# Fitting a minibinder to a Sel1 repeat protein

How do you cover a greasy patch with charged and polar groups scattered around it? That is the problem this site on a Sel1 repeat family protein poses. Isoleucines and aromatic rings sit beside lysine, aspartate and asparagine, and burying the first group risks stripping water from the second.

The target sequence: MDFSKLKKMLLVAAVSALPALSFAQDVEVITVEGGEGPILSRNQQEYSLAVEQAMLALHAKNYESSYRLLTKGARFGNKQSQFYLAMSYFNGWGTEIDNKQGWLWLNVAMEARNSQWNHSFKKIADAIPEEIQTAWQADVAHHIETYGAQATEHNCKRYRPTGSSITEIICEREFDGS

The starting minibinder, 63 residues long: EEDLEGMSISELQKLKMKYTKKYDKKSKDDDDDDDDDDELFELLLMIMKIKFKIMLKEEKEKQ

Predicted structure:
């Protein structure tokens, strides 16, 4: 069987016919698949639909679907998706339990702040020994650099609910024409 | 915390199994109200604490 000759024929045809393959390689370098790097959604409907479908699947306890959809929303930079992706890793919802991934995503989500999430964060942090938190600190910083509000074009604003002395932080992405 | 700190690795493994069985039983009980979700979360936190205590004790025994 002459695989070497077949490879050479395909390579020659690919090289001469595929200047666009060089552009496809550039697209592959820019487009991140398999859960690595942020996804910069181009329009509000795509972003909002992914987040909405993630939360519907989670509420329905359709955990295989919710895990995939939350991962997509988290890579968009959506804080609710990042928080519930963290909870999915801590609980094993649609994925094996992974306390490190849960901790990484929780810390990214906590760029936004509210009383419920502050409470959950404190309880989880109390369950993870200080030695482990210190060992993971560089990976947390890298995760925030990769998926945080700055990397995903979200603006975080301080907000004080009426009648509350507690400041919340809300992180939202603005789209053109919204 | 004092209870976990004084326990051997074998005792911690048994305690982890006890809480895991509690979690599995509670998660199958489909009464489904908010109290169940809070209890499930507390069980997960306890299981997590025990896992880390085991990990740290195992690391010290390598010394």
């Amino acid at each position: 069987m002459d695989f070497s000759k077949l490879k050479k024929m395909l390579l020659v045809a690919a090289v001469s016919a595929l200047p666009a393959l060089s552009f496809a390689q550039d697209v592959e370098v820019i487009t991140v698949e398999g859960g690595e790097g942020p996804i910069l959604s181009r329009n509000q409907q795509e972003y909002s639909l992914a987040v909405e479908q993630a939360m519907l699947a989670l509420h329905a306890k359709n955990y295989e679907s919710s895990y995939r959809l939350l991962t997509k929303g988290a890579r968009f930079g959506n804080k609710q998706s990042q928080f519930y992706l963290a909870m999915s890793y801590f609980n094993g919802w649609g994925t094996e339990i992974d306390n490190k991934q849960g901790w990484l995503w929780l810390n990214v989500a906590m760029e936004a702040r509210n009383s419920q999430w502050n409470h959950s964060f404190k309880k989880i942090a109390d369950a993870i020994p200080e030695e482990i938190q210190t060992a993971w600190q560089a990976d947390v910083a890298h995760h925030i650099e990769t998926y945080g509000a700055q990397a995903t074009e979200h603006n975080c604003k301080r907000y004080r609910p009426t009648g509350s002395s507690i400041t919340e932080i809300i992180c939202e992405r603005e789209f053109d024409g919204s | 915390e004092e209870d976990l700190e004084g326990m051997s690795i074998s005792e911690l493994q048994k305690l982890k199994m006890k809480y895991t069985k509690k979690y599995d039983k509670k998660s199958k009980d489909d009464d489904d109200d908010d109290d169940d979700d809070d209890e499930l979360f507390e069980l997960l936190l306890m299981i997590m604490k025990i896992k880390f205590k085991i990990m740290l004790k195992e690391e010290k025994e390598k010394q």

The binder initially meets the target through its second helix. Each round tests script-chosen substitutions on the best design so far, the baseline. All structures and binding effects here come from a prediction model, not from the lab.

## Round 1: L45->A + K49->M

Binder L45 rests against target K123 and I124, and binder K49 against target A127.

I'd call this pair a heavy loser for predicted binding. The model cannot place the variant reliably. Alanine may leave too little side chain for packing, but the lost lysine could matter too.

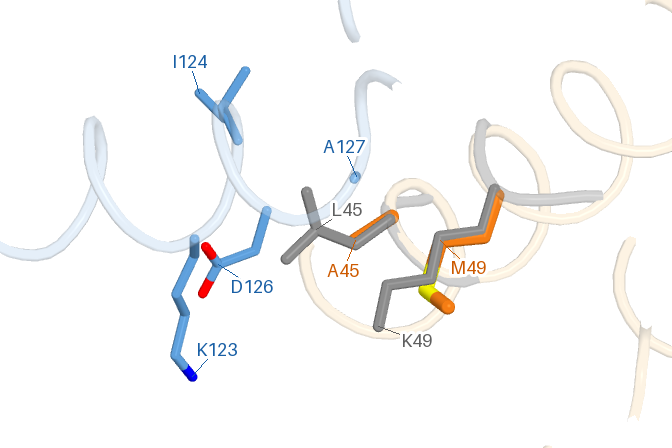
L45->A + K49->M overlaid on the baseline pose, with old side chains gray, new ones orange, and target K123, I124, D126 and A127 blue. Each close-up shows one of several predicted models, with close polar atoms joined by dashes; the description keeps to bonds found in a majority of the models.

## Round 2: F41->M + L45->M + K49->I + M55->F

Binder F41 and L45 share target K123 and I124. Binder K49 meets target A127, and binder M55 grazes target I132.

This combination, as modeled, appears to impair binding severely. No dependable pose emerges. All the new side chains are hydrophobic, which suggests that greasiness alone is not enough.

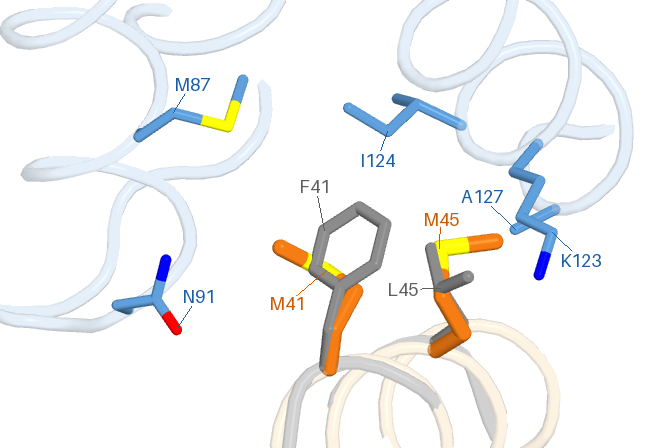
F41->M + L45->M overlaid on the baseline pose, near target K123, I124 and A127.

## Round 3: F52->H + M55->I

Binder F52 lies against target I128, P129, I132 and W136, with binder M55 at that patch's edge.

Relative to the baseline, this variant is predicted to bind far worse. Its placement is uncertain. The more polar histidine may suit this nonpolar patch poorly, though its effect is not isolated.

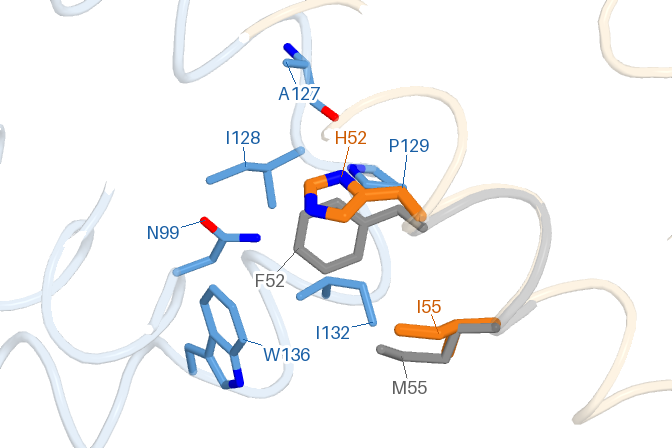
F52->H + M55->I overlaid on the baseline pose, near target I128, P129, I132 and W136.

## Round 4: F41->T + E42->R + F52->L + L56->D

Binder F41 rests on target K123 and I124, and binder E42 forms a salt bridge with that lysine. Binder F52 and L56 both cover the patch around target P129 and I132.

Swapping in this set is predicted to leave a much weaker binder. There is no trustworthy pose. Plausible causes include losing both rings, facing lysine with arginine, and putting aspartate on a hydrophobic surface.

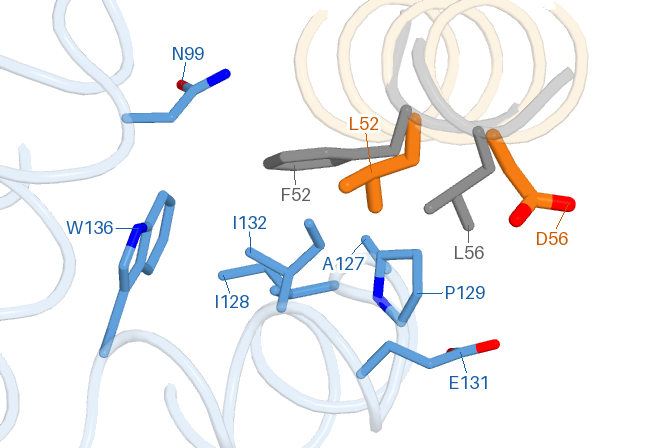
F52->L + L56->D overlaid on the baseline pose, near target I128, P129, I132 and W136.

## Round 5: L45->V

Binder L45, which contacts target K123 and I124, now changes alone.

The result is a tighter predicted binder, and it becomes the baseline. V45 keeps target K123 but gives up I124, which binder M48 picks up. Binder Y23 also gains a hydrogen bond to target N91. The shorter side chain may let the helix settle more favorably while still offering a nonpolar surface.

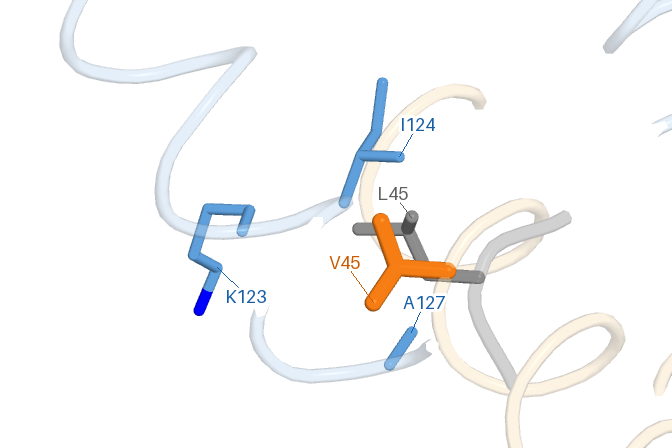
L45->V beside target K123, I124 and A127.

## Round 6: K49->Q + M55->K

Binder K49 leans on target A127, while binder M55 brushes target I132.

I'd call this pair a loser for predicted binding, by a wide margin. The model finds no convincing arrangement. Removing a positive charge near target D126 could hurt, as could adding one beside an isoleucine.

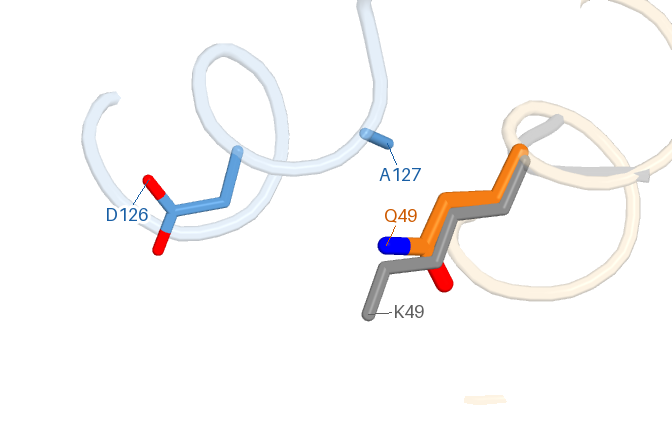
K49->Q overlaid on the baseline pose, near target D126 and A127.

## Round 7: D31->E + E42->D + L44->Y + M48->F

Binder D31, in the loop, has no steady partner, and E42 pairs with target K123. Binder L44 touches target F90 and N91, while binder M48 spans target F90, N99, I124 and A127.

In the model, this set appears to impair binding greatly. No reliable pose remains. Aromatic rings may overcrowd the middle of the interface, although the shorter acid at 42 could contribute.

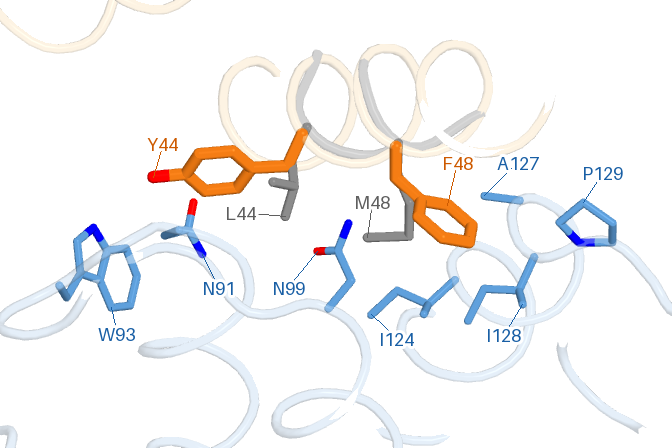
L44->Y + M48->F overlaid on the baseline pose, near target N91, N99, I124 and A127.

## Round 8: K26->A + F41->L

Binder K26, in the first helix, makes no lasting contact. Binder F41 sits against target S120, K123 and I124.

Relative to the baseline, this variant is predicted to bind better, and both substitutions carry forward. A26 stays uninvolved, and L41 keeps the ring's partners. Binder E42 and V45 gain packing against target K123 and A127 respectively, while binder L44 loses target N91. Leucine may fit more easily, or alanine may steady its helix.

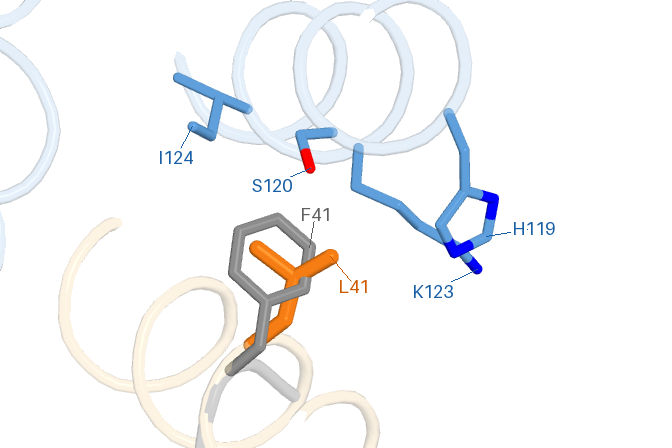
F41->L beside target H119, S120, K123 and I124.

## Round 9: Y23->R + D32->N + D38->E + F52->Y

Binder Y23 hydrogen-bonds to target N91, and binder D32 has no steady partner. Binder D38 skims target H119, and binder F52 covers the patch around target I128.

Swapping in this set is expected to make a stronger binder, and it becomes the baseline. Y52 keeps target I128, P129 and I132, loses W136, and hydrogen-bonds to N99. The longer E38 hydrogen-bonds to target H119, while binder R23 and N32 make only glancing contacts.

Elsewhere, binder S27 gains hydrogen bonds to target Y63 and W93, and binder D29 a backbone hydrogen bond to target K61. Binder D30 loses its salt bridge to that lysine, and the packing gained in round 8 disappears. The new hydrogen bonds plausibly outweigh the losses, but no single substitution can take credit.

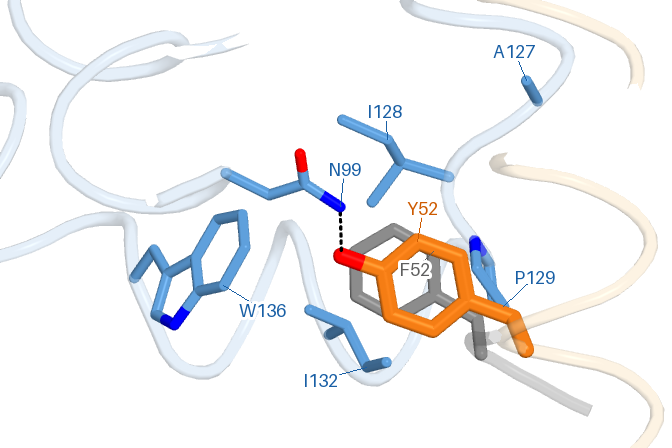
F52->Y beside target N99, I128, P129, I132 and W136.

## Round 10: K28->E + E42->S

Binder K28 just reaches target K61, and binder E42 holds its salt bridge to target K123.

The resulting binder is predicted to be about as tight as the baseline, which stays. E28 still only grazes target K61, and S42 has no steady partner. The bridge may be worth little, or the changes may cancel.

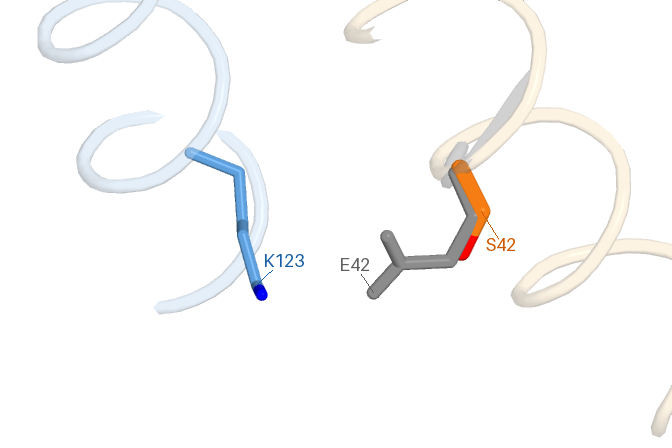
E42->S beside target K123.

## Round 11: E42->A

This time binder E42, the partner of target K123, changes alone.

I'd call it neutral for predicted binding, so the baseline keeps glutamate. A42 makes no stable contact, suggesting the bridge is dispensable, perhaps because water serves both charges nearly as well.

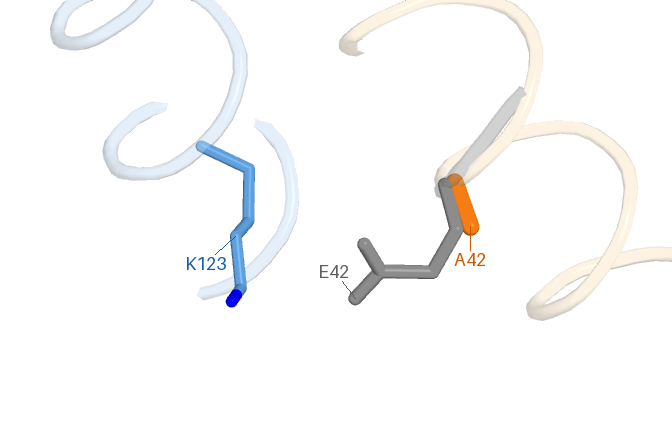
E42->A beside target K123.

## Round 12: V45->W

Binder V45 nestles against target K123.

What is modeled here is tryptophan, and it appears to impair binding drastically. The binder has no dependable placement. The double ring probably lacks room where even leucine fares worse than valine.

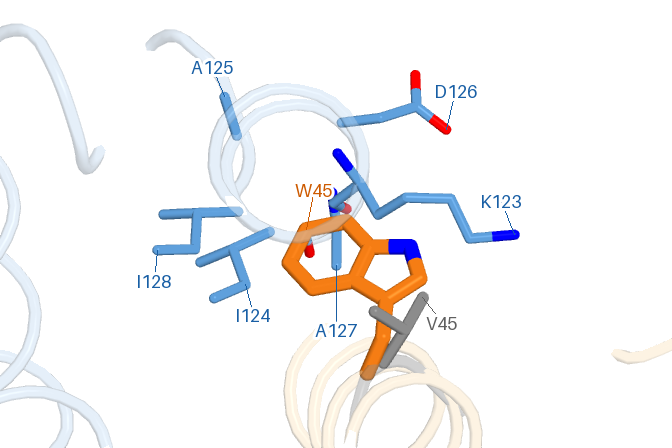
V45->W overlaid on the baseline pose, near target K123, I124, D126 and A127.

## Round 13: N32->D

Binder N32, in the loop, lightly touches target K61.

Relative to the baseline, this reversion is expected to bind about the same, and N32 stays. D32 finds no steady partner despite the nearby lysine. This position likely contributes little to the gain in round 9.

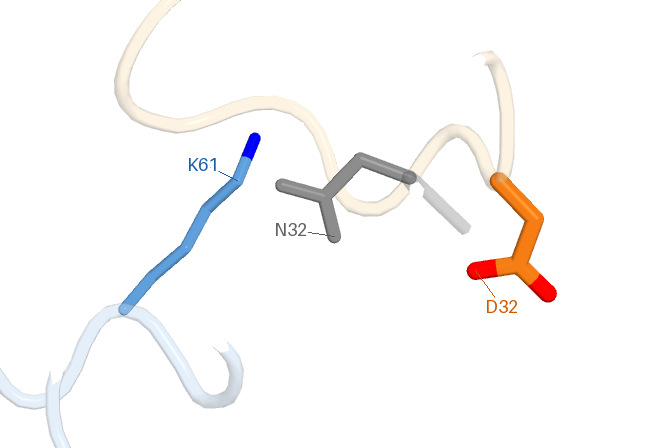
N32->D beside target K61.

## Round 14: L44->K

Binder L44 is tucked against target F90 and I124.

Swapping in lysine is predicted to leave a far weaker binder. The model cannot settle on a pose. Burying a charge against two hydrophobic side chains is the likely cost.

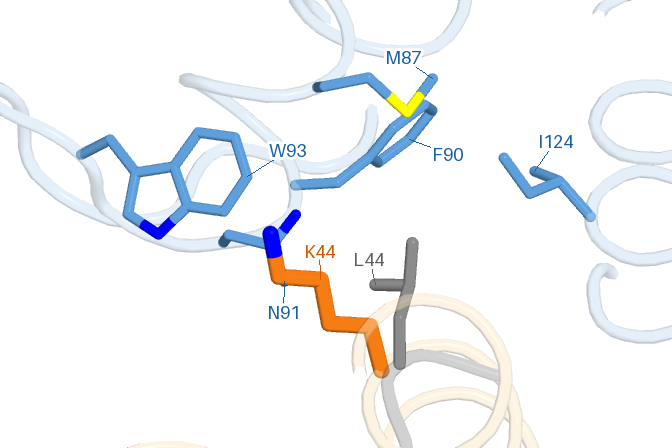
L44->K overlaid on the baseline pose, near target M87, F90, W93 and I124.

## Round 15: V45->Y

The substitution again replaces binder V45, which rests on target K123.

With tyrosine under evaluation, the result is a much looser predicted binder, so valine stays. No credible pose appears. As with tryptophan, bulk probably holds the helices apart.

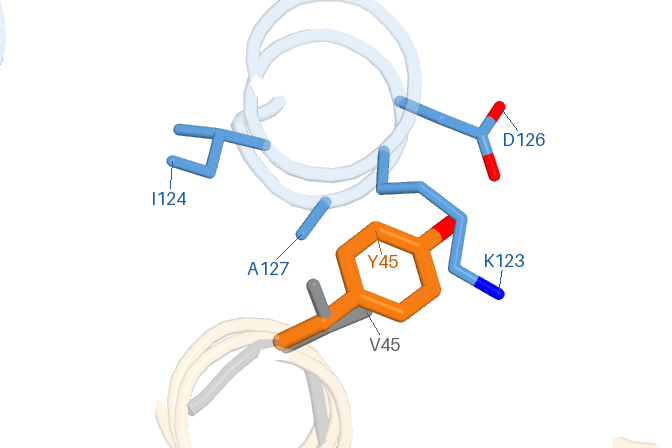
V45->Y overlaid on the baseline pose, near target K123, I124, D126 and A127.

## What this target wants

The best design is the one from round 9, predicted to bind far better than the start. It carries Y23->R + K26->A + D32->N + D38->E + F41->L + L45->V + F52->Y.

Its sequence: EEDLEGMSISELQKLKMKYTKKRDKASKDDDNDDDDDEELLELLVMIMKIKYKIMLKEEKEKQ

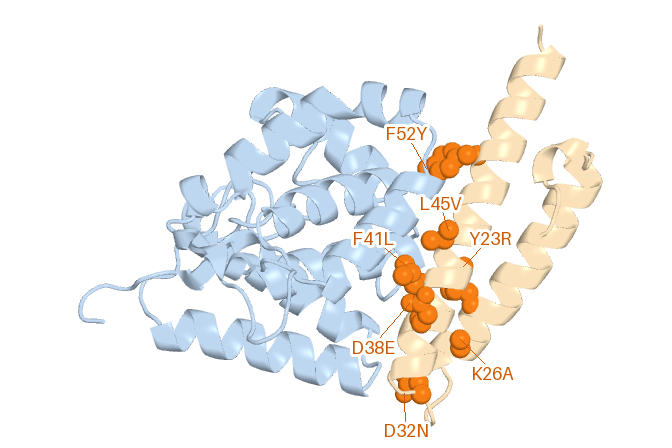
The final complex, with the target pale blue, the binder pale orange and side chains that differ from the start as orange spheres.

The predictions favor a nonaromatic, hydrophobic stripe of binder L41, L44, V45 and M48 across target F90, K123, I124, A127 and I128, with binder L40 on target W93. At one end, binder Y52 combines a ring for the patch around target P129 with a hydroxyl for target N99.

Polar contacts frame that stripe. Binder S27, D29 and E38 supply hydrogen bonds, and binder K49 pairs with target D126, though none is tested alone. Binder position 42 tolerates serine or alanine, and 32 takes asparagine or aspartate.

The predictions argue most clearly against large rings at 45 and lysine at 44. They favor a compact valine at the first and a nonpolar leucine at the second.